Client: My starting design is a nanobody against YcfA, a predicted bacterial RNA-binding protein of the HicA-like family. How does it sit?

Target: MSPKRPTETPKEVIRRLLADGWTERRGKGDHRNFVKPGHGVVTVDTGVREIPIGTLRNIYRVAGWPW

Nanobody: QVQLQESGGGLVQAGGSLRLSCAASGSISNILFMGWYRQAPGKEREFVAGITDIGRINYADSVKGRFTISRDNDTVYLQMNSLKPEDTAVYYCAAYIVDESDGGDFRQYWGQGTQVTVSS

Structure prediction before any mutation:
Amino acid sequence: MSPKRPTETPKEVIRRLLADGWTERRGKGDHRNFVKPGHGVVTVDTGVREIPIGTLRNIYRVAGWPW
Amino acid sequence: QVQLQESGGGLVQAGGSLRLSCAASGSISNILFMGWYRQAPGKEREFVAGITDIGRINYADSVKGRFTISRDNDTVYLQMNSLKPEDTAVYYCAAYIVDESDGGDFRQYWGQGTQVTVSS
């Protein structure tokens, strides 16, 4: 039986975005915006302990990562 | 508060090699990521290579097999072999730093850039 999809922390998601060539636009507060040519904008809420699964799935979709 | 200093750029003939270095200094906490981007005239800045604090490495498809990134503490290196004229660009070092004290502060830093010119 496959385990349920675990969620991820903001730090883990940001680490992967940076490794995949995304850069942050300068901003304030907990919501950090990342951009990459040819993609939409990914926003990561750094104020949460774990990213809600629905939000995480949307990040994967915009980033072009397999879910 | 954090400075990135690049070195190692220059002029080289096609097929040649260069090694870039970028040292981070200042008030440094956890460096989550260090990497290299480049920008040729009239083009957008593009990702070249990056390495995370946990050792994950990635390369742009255009440089795989020719470029090698490595990291030693707060310094990142880019060994560029088999250089081509299309590698000509200003190369920028980037670092993403997380200060986990006082609620966590996430910040991207950029170097001033170093010119790499590959003549045919």
């Amino acid at each position: 039986m496959s385990p349920k999809r675990p969620t991820e922390t903001p730090k883990e998601v940001i680490r992967r975005l940076l490794a995949d060539g995304w850069t942050e636009r300068r901003g304030k507060g907990d919501h950090r915006n990342f951009v990459k040519p040819g993609h939409g904008v990914v926003t990561v809420d750094t104020g949460v302990r774990e990213i809600p699964i629905g939000t995480l799935r949307n990040i994967y979709r915009v980033a072009g990562w397999p879910w | 508060q954090v400075q990135l200093q690049e070195s190692g750029g220059g002029l080289v003939q096609a097929g040649g090699s260069l090694r870039l270095s970028c040292a981070a200094s200042g008030s440094i906490s956890n460096i989550l990521f260090m990497g290299w981007y480049r920008q040729a005239p009239g083009k957008e800045r593009e990702f070249v290579a990056g390495i995370t604090d946990i050792g994950r490495i990635n390369y742009a498809d255009s440089v795989k097999g020719r470029f090698t990134i490595s990291r030693d503490n707060d310094t990142v290196y880019l060994q560029m072999n088999s250089l081509k004229p299309e590698d000509t660009a200003v190369y920028y070092c980037a670092a993403y730093i997380v200060d986990e004290s006082d609620g966590g502060d996430f910040r991207q830093y950029w170097g001033q850039g170093t010119q790499v010119t590959v003549s045919s």

Consultant: Every structure here, and every gain, loss or tie, is a computed estimate rather than a measurement. Numbering runs sequentially along each chain, not by an antibody scheme. The nanobody's CDR1 and CDR2 cover the target helix bearing K11, I14, R15, L18 and A19. Its framework meets the target's G21 to T23 loop, while CDR3 reaches I14, L18, E24, R32 and F34. This design is our first baseline.

Client: The first round swaps the nanobody's Y to H at position 96, G to Y at 104 and Q to D at 108. Would that improve our hit?

Consultant: Y96 lies against target I14, L18 and F34, both Y96 and Q108 hydrogen-bond to target E24, and G104 has no steady partner. The prediction is a large setback, with no reliable pose. Histidine offers less nonpolar surface, and aspartate may repel E24.

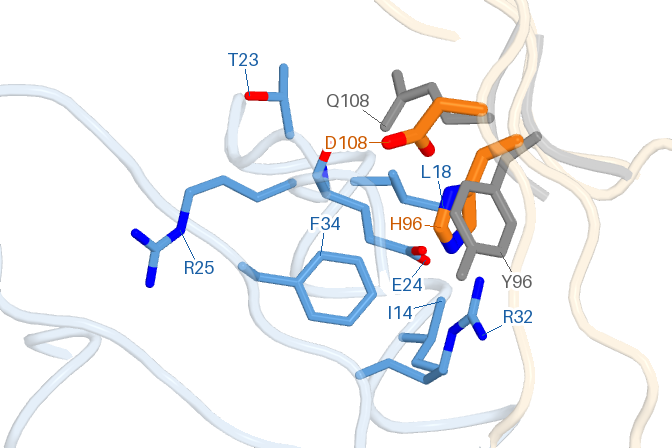
Y to H at 96 and Q to D at 108 near target L18 and E24, overlaid on the earlier pose, with old side chains gray, new ones orange and target residues blue. Here and below, any dashes link polar atoms that lie close in one sampled model; the text follows the consensus of the predictions, so the two can differ.

Client: Is D to N at 53, I to P at 54 and N to H at 58 likely to gain or lose affinity?

Consultant: D53 forms a salt bridge with target R15, I54 rests on that arginine, and N58 hydrogen-bonds to target A19's backbone. Likely to lose heavily. The placement becomes uncertain, perhaps because a charge pair goes and proline constrains CDR2.

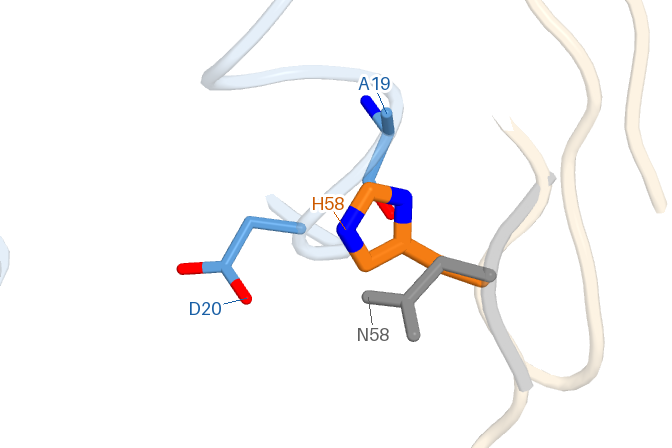
N to H at 58, beside target A19 and D20.

Client: Up, down or flat for T to V at 52 with F to L at 106?

Consultant: T52 touches target R15 and A19; F106 touches target I14 and T46, with a backbone hydrogen bond to R32. Predicted binding goes far down. Valine keeps threonine's contacts, but leucine misses T46, and the nanobody's L32 and Y96 lose I14. Nonpolar packing seems to loosen.

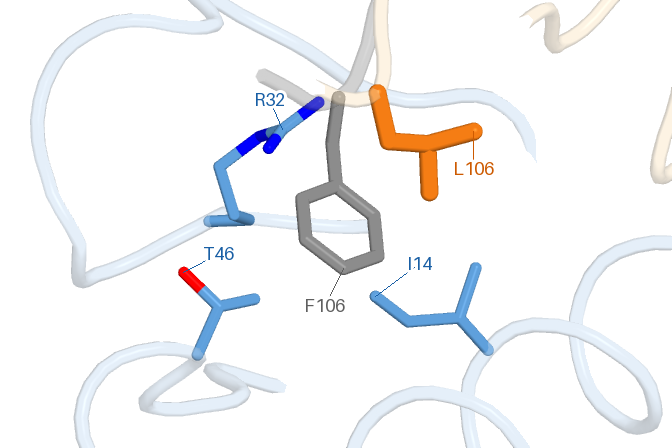
F to L at 106, with target I14, R32 and T46.

Client: Would F to K at 33, N to S at 58 and F to T at 106 improve things?

Consultant: F33 covers target L18 and A19, N58 bonds to A19's backbone, and F106 meets I14, T46 and R32. No, a large predicted setback. No dependable pose emerges, plausibly because two rings give way to polar groups beside nonpolar surface.

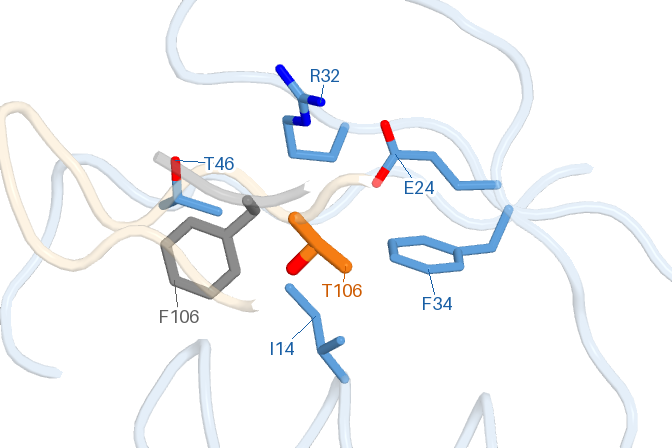
F to T at 106 near target I14 and T46, overlaid on the earlier pose.

Client: Gain or loss for L to D at 32 with T to V at 52?

Consultant: L32 nestles among target K11, I14 and R15, and T52 meets R15 and A19. A large loss is expected, and the pose is unresolved. Despite the positive neighbors, aspartate probably cannot replace leucine against I14, though the valine also featured in an earlier loss.

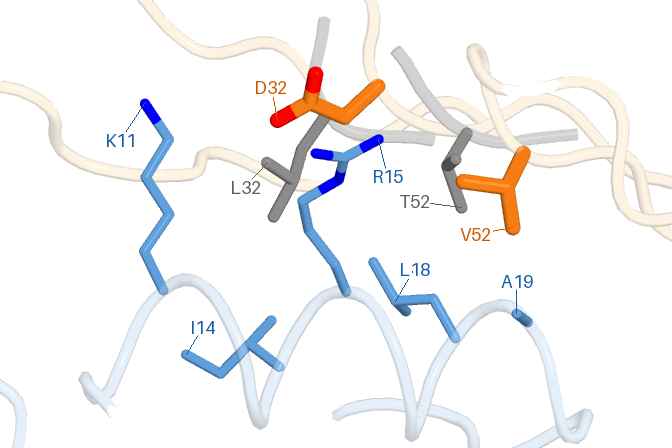
L to D at 32 and T to V at 52, with target K11, I14, R15 and A19.

Client: Which direction for L to I at 32, Y to R at 96 and Q to I at 108?

Consultant: L32 and Y96 share target I14, while Y96 and Q108 bond to target E24. Sharply down, by prediction, without a trustworthy pose. Arginine could pair with E24, but its charge may sit badly beside I14 and L18.

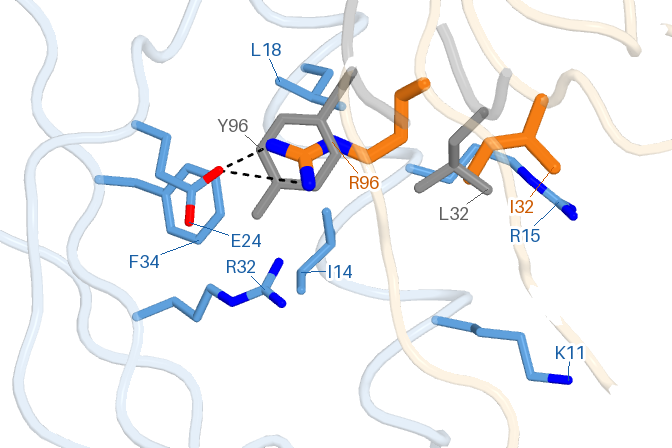
Y to R at 96 and L to I at 32, near target I14, L18 and E24.

Client: Would F to D at 33, F to S at 106 and R to S at 107 beat the baseline?

Consultant: F33 covers target L18 and A19, F106 covers I14 and T46, and R107 has no consistent contact. No, a severe computed setback. The nanobody finds no settled position, again suggesting that small or charged groups cannot replace these rings.

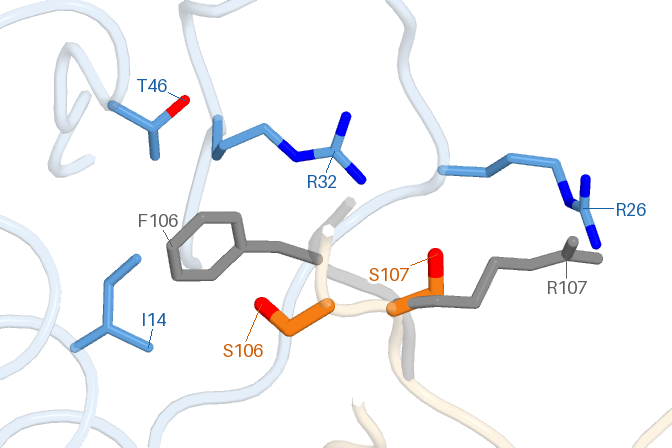
F to S at 106 and R to S at 107 near target I14 and R32, overlaid on the earlier pose.

Client: Assess E to N at 100, F to I at 106 and R to K at 107.

Consultant: E100 pairs with target K11, F106 meets I14, T46 and R32, and R107 has no regular partner. Likely to lose affinity. N100 and K107 hold nothing steadily, while I106 trades T46 for K11. The nanobody's L32 and Y96 leave I14, and Y37 loses its bond to target W22. Both the missing salt bridge and the shifted packing may contribute.

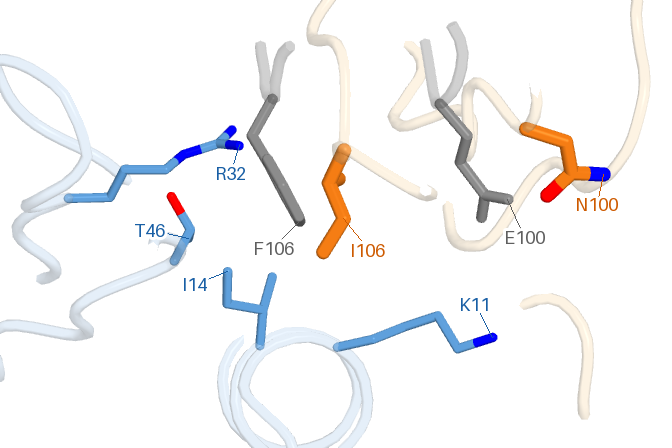
F to I at 106 and E to N at 100, with target K11, I14 and T46.

Client: Up, down or flat for S to D at 101 with Q to F at 108?

Consultant: S101 has no lasting contact, and Q108 lies against target E24, bonding to its backbone. Up, in the prediction, so both swaps enter the baseline. F108 spreads over target L18, T23 and E24. The nanobody's Y37 gains a bond to G21's backbone and N58 settles against A19, though F106 leaves I14. Extra buried surface is a plausible reason, but D101, while making no steady contact, could also contribute.

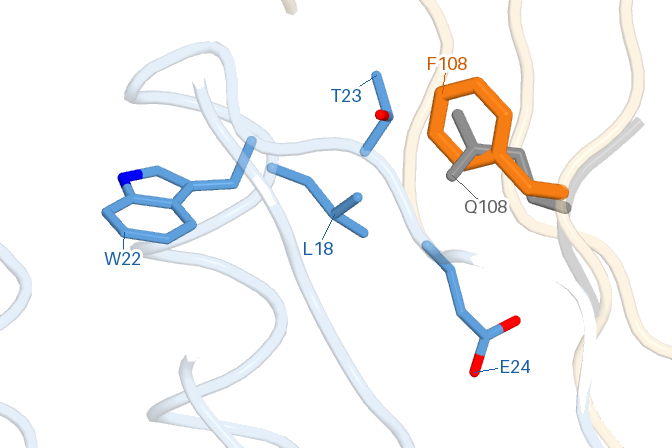
Q to F at 108, with target L18, T23 and E24.

Client: Would Y to F at 96 with F to Y at 106 improve on that?

Consultant: Y96 touches target I14, L18 and F34 and hydrogen-bonds to E24; F106 now meets K11 and R32. No, a large modelled setback. F96 retains only I14 and L18, Y106 moves onto I14 and T46, and the nanobody's F108 and W110 lose T23. The hydroxyl at 96 may anchor the pose, though it is not tested alone.

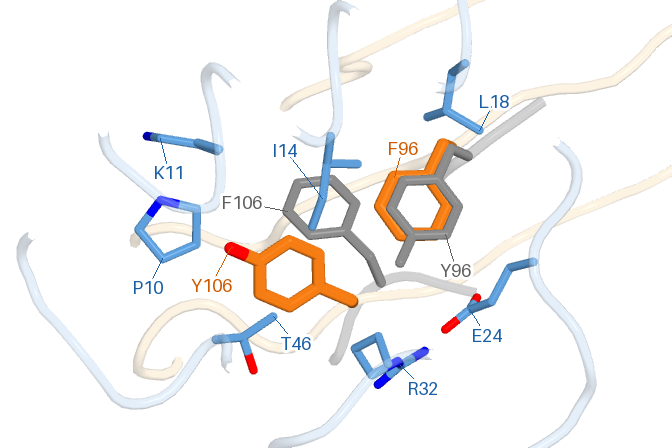
Y to F at 96 and F to Y at 106, with target I14, L18, E24 and T46.

Client: Gain or loss for T to D at 52, Y to N at 96 and F to R at 108?

Consultant: T52 touches target R15, while Y96 and F108 share target L18 and E24. A steep loss is likely, with no credible pose. The new charges look complementary to R15 and E24, but presumably cannot repay uncovering L18.

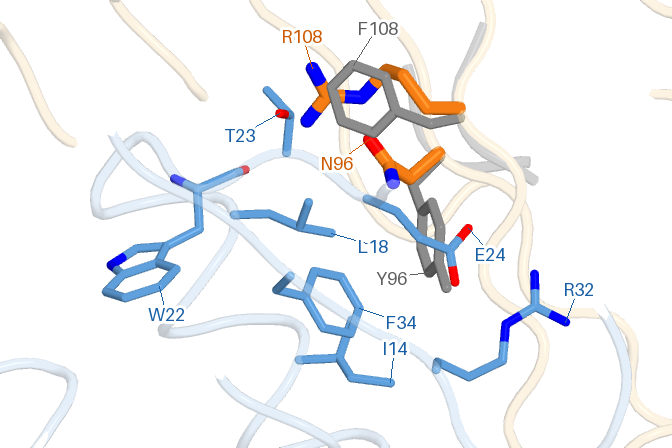
Y to N at 96 and F to R at 108 near target L18 and E24, overlaid on the earlier pose.

Client: Which way for I to V at 54 with F to N at 108?

Consultant: I54 leans on target R15, and F108 spans L18, T23 and E24. Predicted binding falls a long way. Valine keeps R15, but asparagine only grazes E24. The nanobody's W110 loses T23 and Y37 loses its G21 bond, so a short polar group probably underfills this spot.

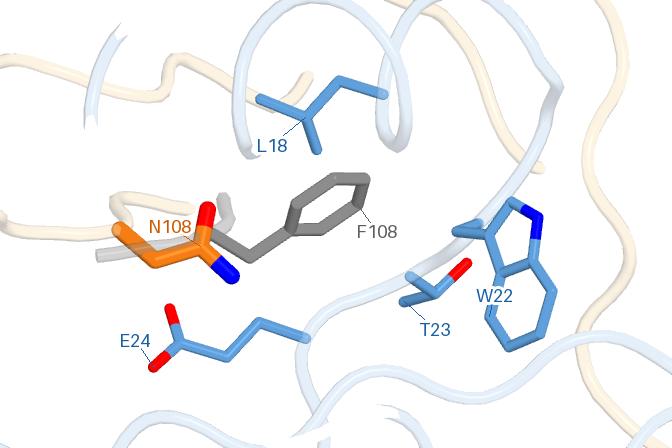
F to N at 108, with target L18, T23 and E24.

Client: Would F to M at 106 with F to L at 108 be an improvement?

Consultant: F106 meets target K11 and R32, and F108 covers L18, T23 and E24. No, a predicted setback. Methionine keeps both partners and adds T46. Leucine touches T23 and bonds to E24's backbone but misses L18, suggesting that reach matters as well as nonpolar character.

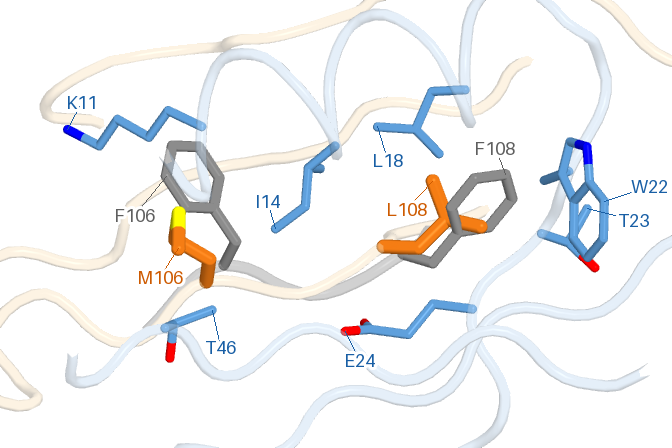
F to M at 106 and F to L at 108, with target K11, L18, T23 and T46.

Client: Assess R to S at 56 with F to Q at 108.

Consultant: R56 touches target A19 and the like-charged R16, and F108 spans L18 to E24. Likely to lose affinity. Serine has no steady contact, and glutamine only bonds to E24's backbone. Any relief from repulsion seems outweighed by lost packing.

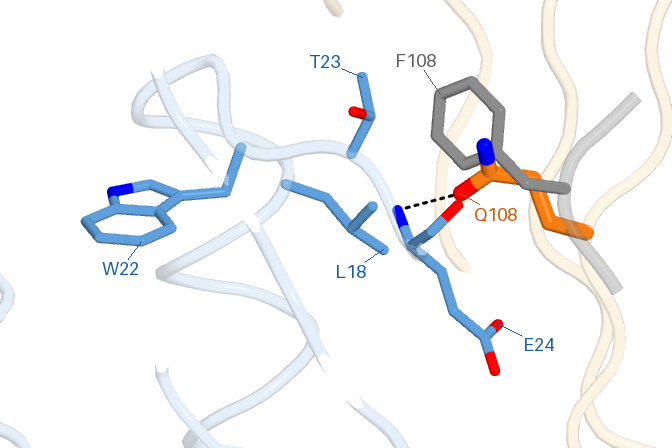
F to Q at 108, beside target L18, T23 and E24.

Client: Up, down or flat for I to R at 54, again with R to S at 56 and F to Q at 108?

Consultant: I54 rests on target R15, R56 on R16 and A19, and F108 on L18, T23 and E24. Down, as computed. R54 still touches R15 but brings a like charge close. The other two swaps shed the same contacts as before, which may be explanation enough.

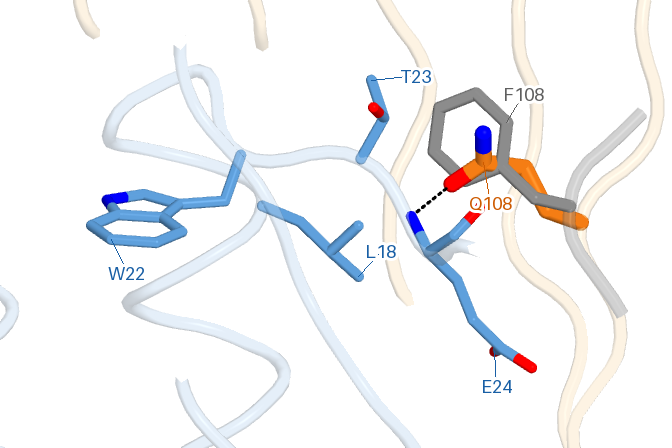
F to Q at 108 in this variant, near target L18, T23 and E24.

Client: Would N to Q at 30, Y to D at 96 and R to L at 107 improve our hit?

Consultant: N30 skims target K11, R107 brushes target E24 and R32, and Y96 bridges I14, L18, F34 and E24. No, a large predicted setback, with the pose in doubt. Aspartate probably strips nonpolar cover while repelling E24.

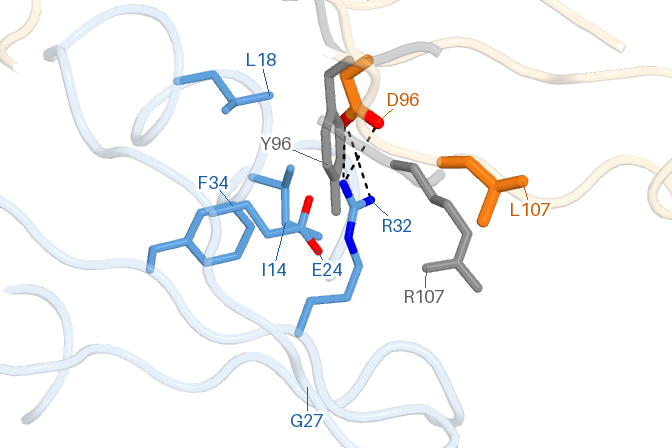
Y to D at 96 and R to L at 107, with target L18, E24 and R32.

Client: Gain or loss for T to Q at 52, R to W at 56 and R to H at 107?

Consultant: T52 touches target R15, R56 lies by R16 and A19, and R107 brushes E24 and R32. Likely to gain affinity, so all three join the baseline. Q52 hydrogen-bonds to R15's side chain and backbone, W56 lies against R15, and H107 remains peripheral. The nanobody's E44 reaches target P37, although L32 leaves I14 and the bonds to G21 and A19 go. Enclosing R15 while removing a positive charge near R16 may explain it, but no swap is isolated.

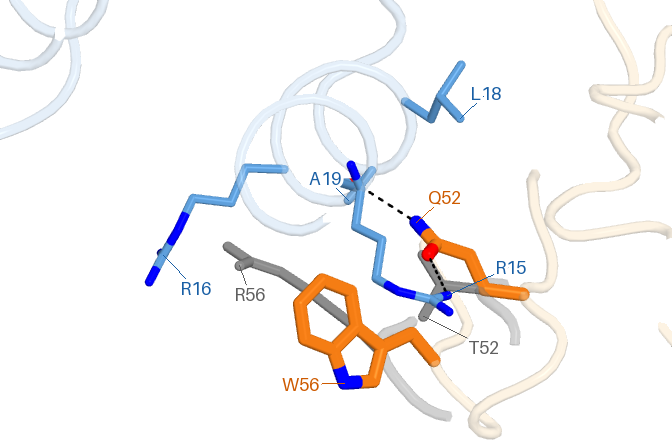
T to Q at 52 and R to W at 56, with target R15, R16 and A19.

Client: Which design is best overall?

Consultant: That one, carrying Q52, W56, D101, H107 and F108. It is predicted to bind far better than the start, with a confidently modelled interface.

Final design: QVQLQESGGGLVQAGGSLRLSCAASGSISNILFMGWYRQAPGKEREFVAGIQDIGWINYADSVKGRFTISRDNDTVYLQMNSLKPEDTAVYYCAAYIVDEDDGGDFHFYWGQGTQVTVSS

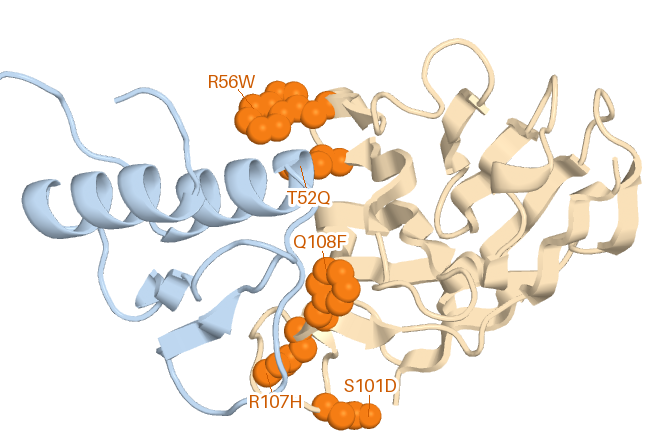
The final complex, target pale blue and nanobody pale orange, with side chains that differ from the start as orange spheres.

Client: So what does this target want?

Consultant: With the caution that swaps always come in groups, the predictions favor nonpolar cover over target L18, supplied by the nanobody's F33, Y96 and F108, with tyrosine at 96 also bonding to E24. Around target R15 they favor an acid at 53, a hydrogen-bonding glutamine at 52, and bulk from L32, I54 and W56. They favor keeping F106 by target K11, D105 paired with target R32, and framework Y37, F47 and W110 along the target's G21 to T23 loop. They disfavor small or charged replacements for the rings at 33, 96, 106 and 108, and probably positive charge facing target R15 and R16.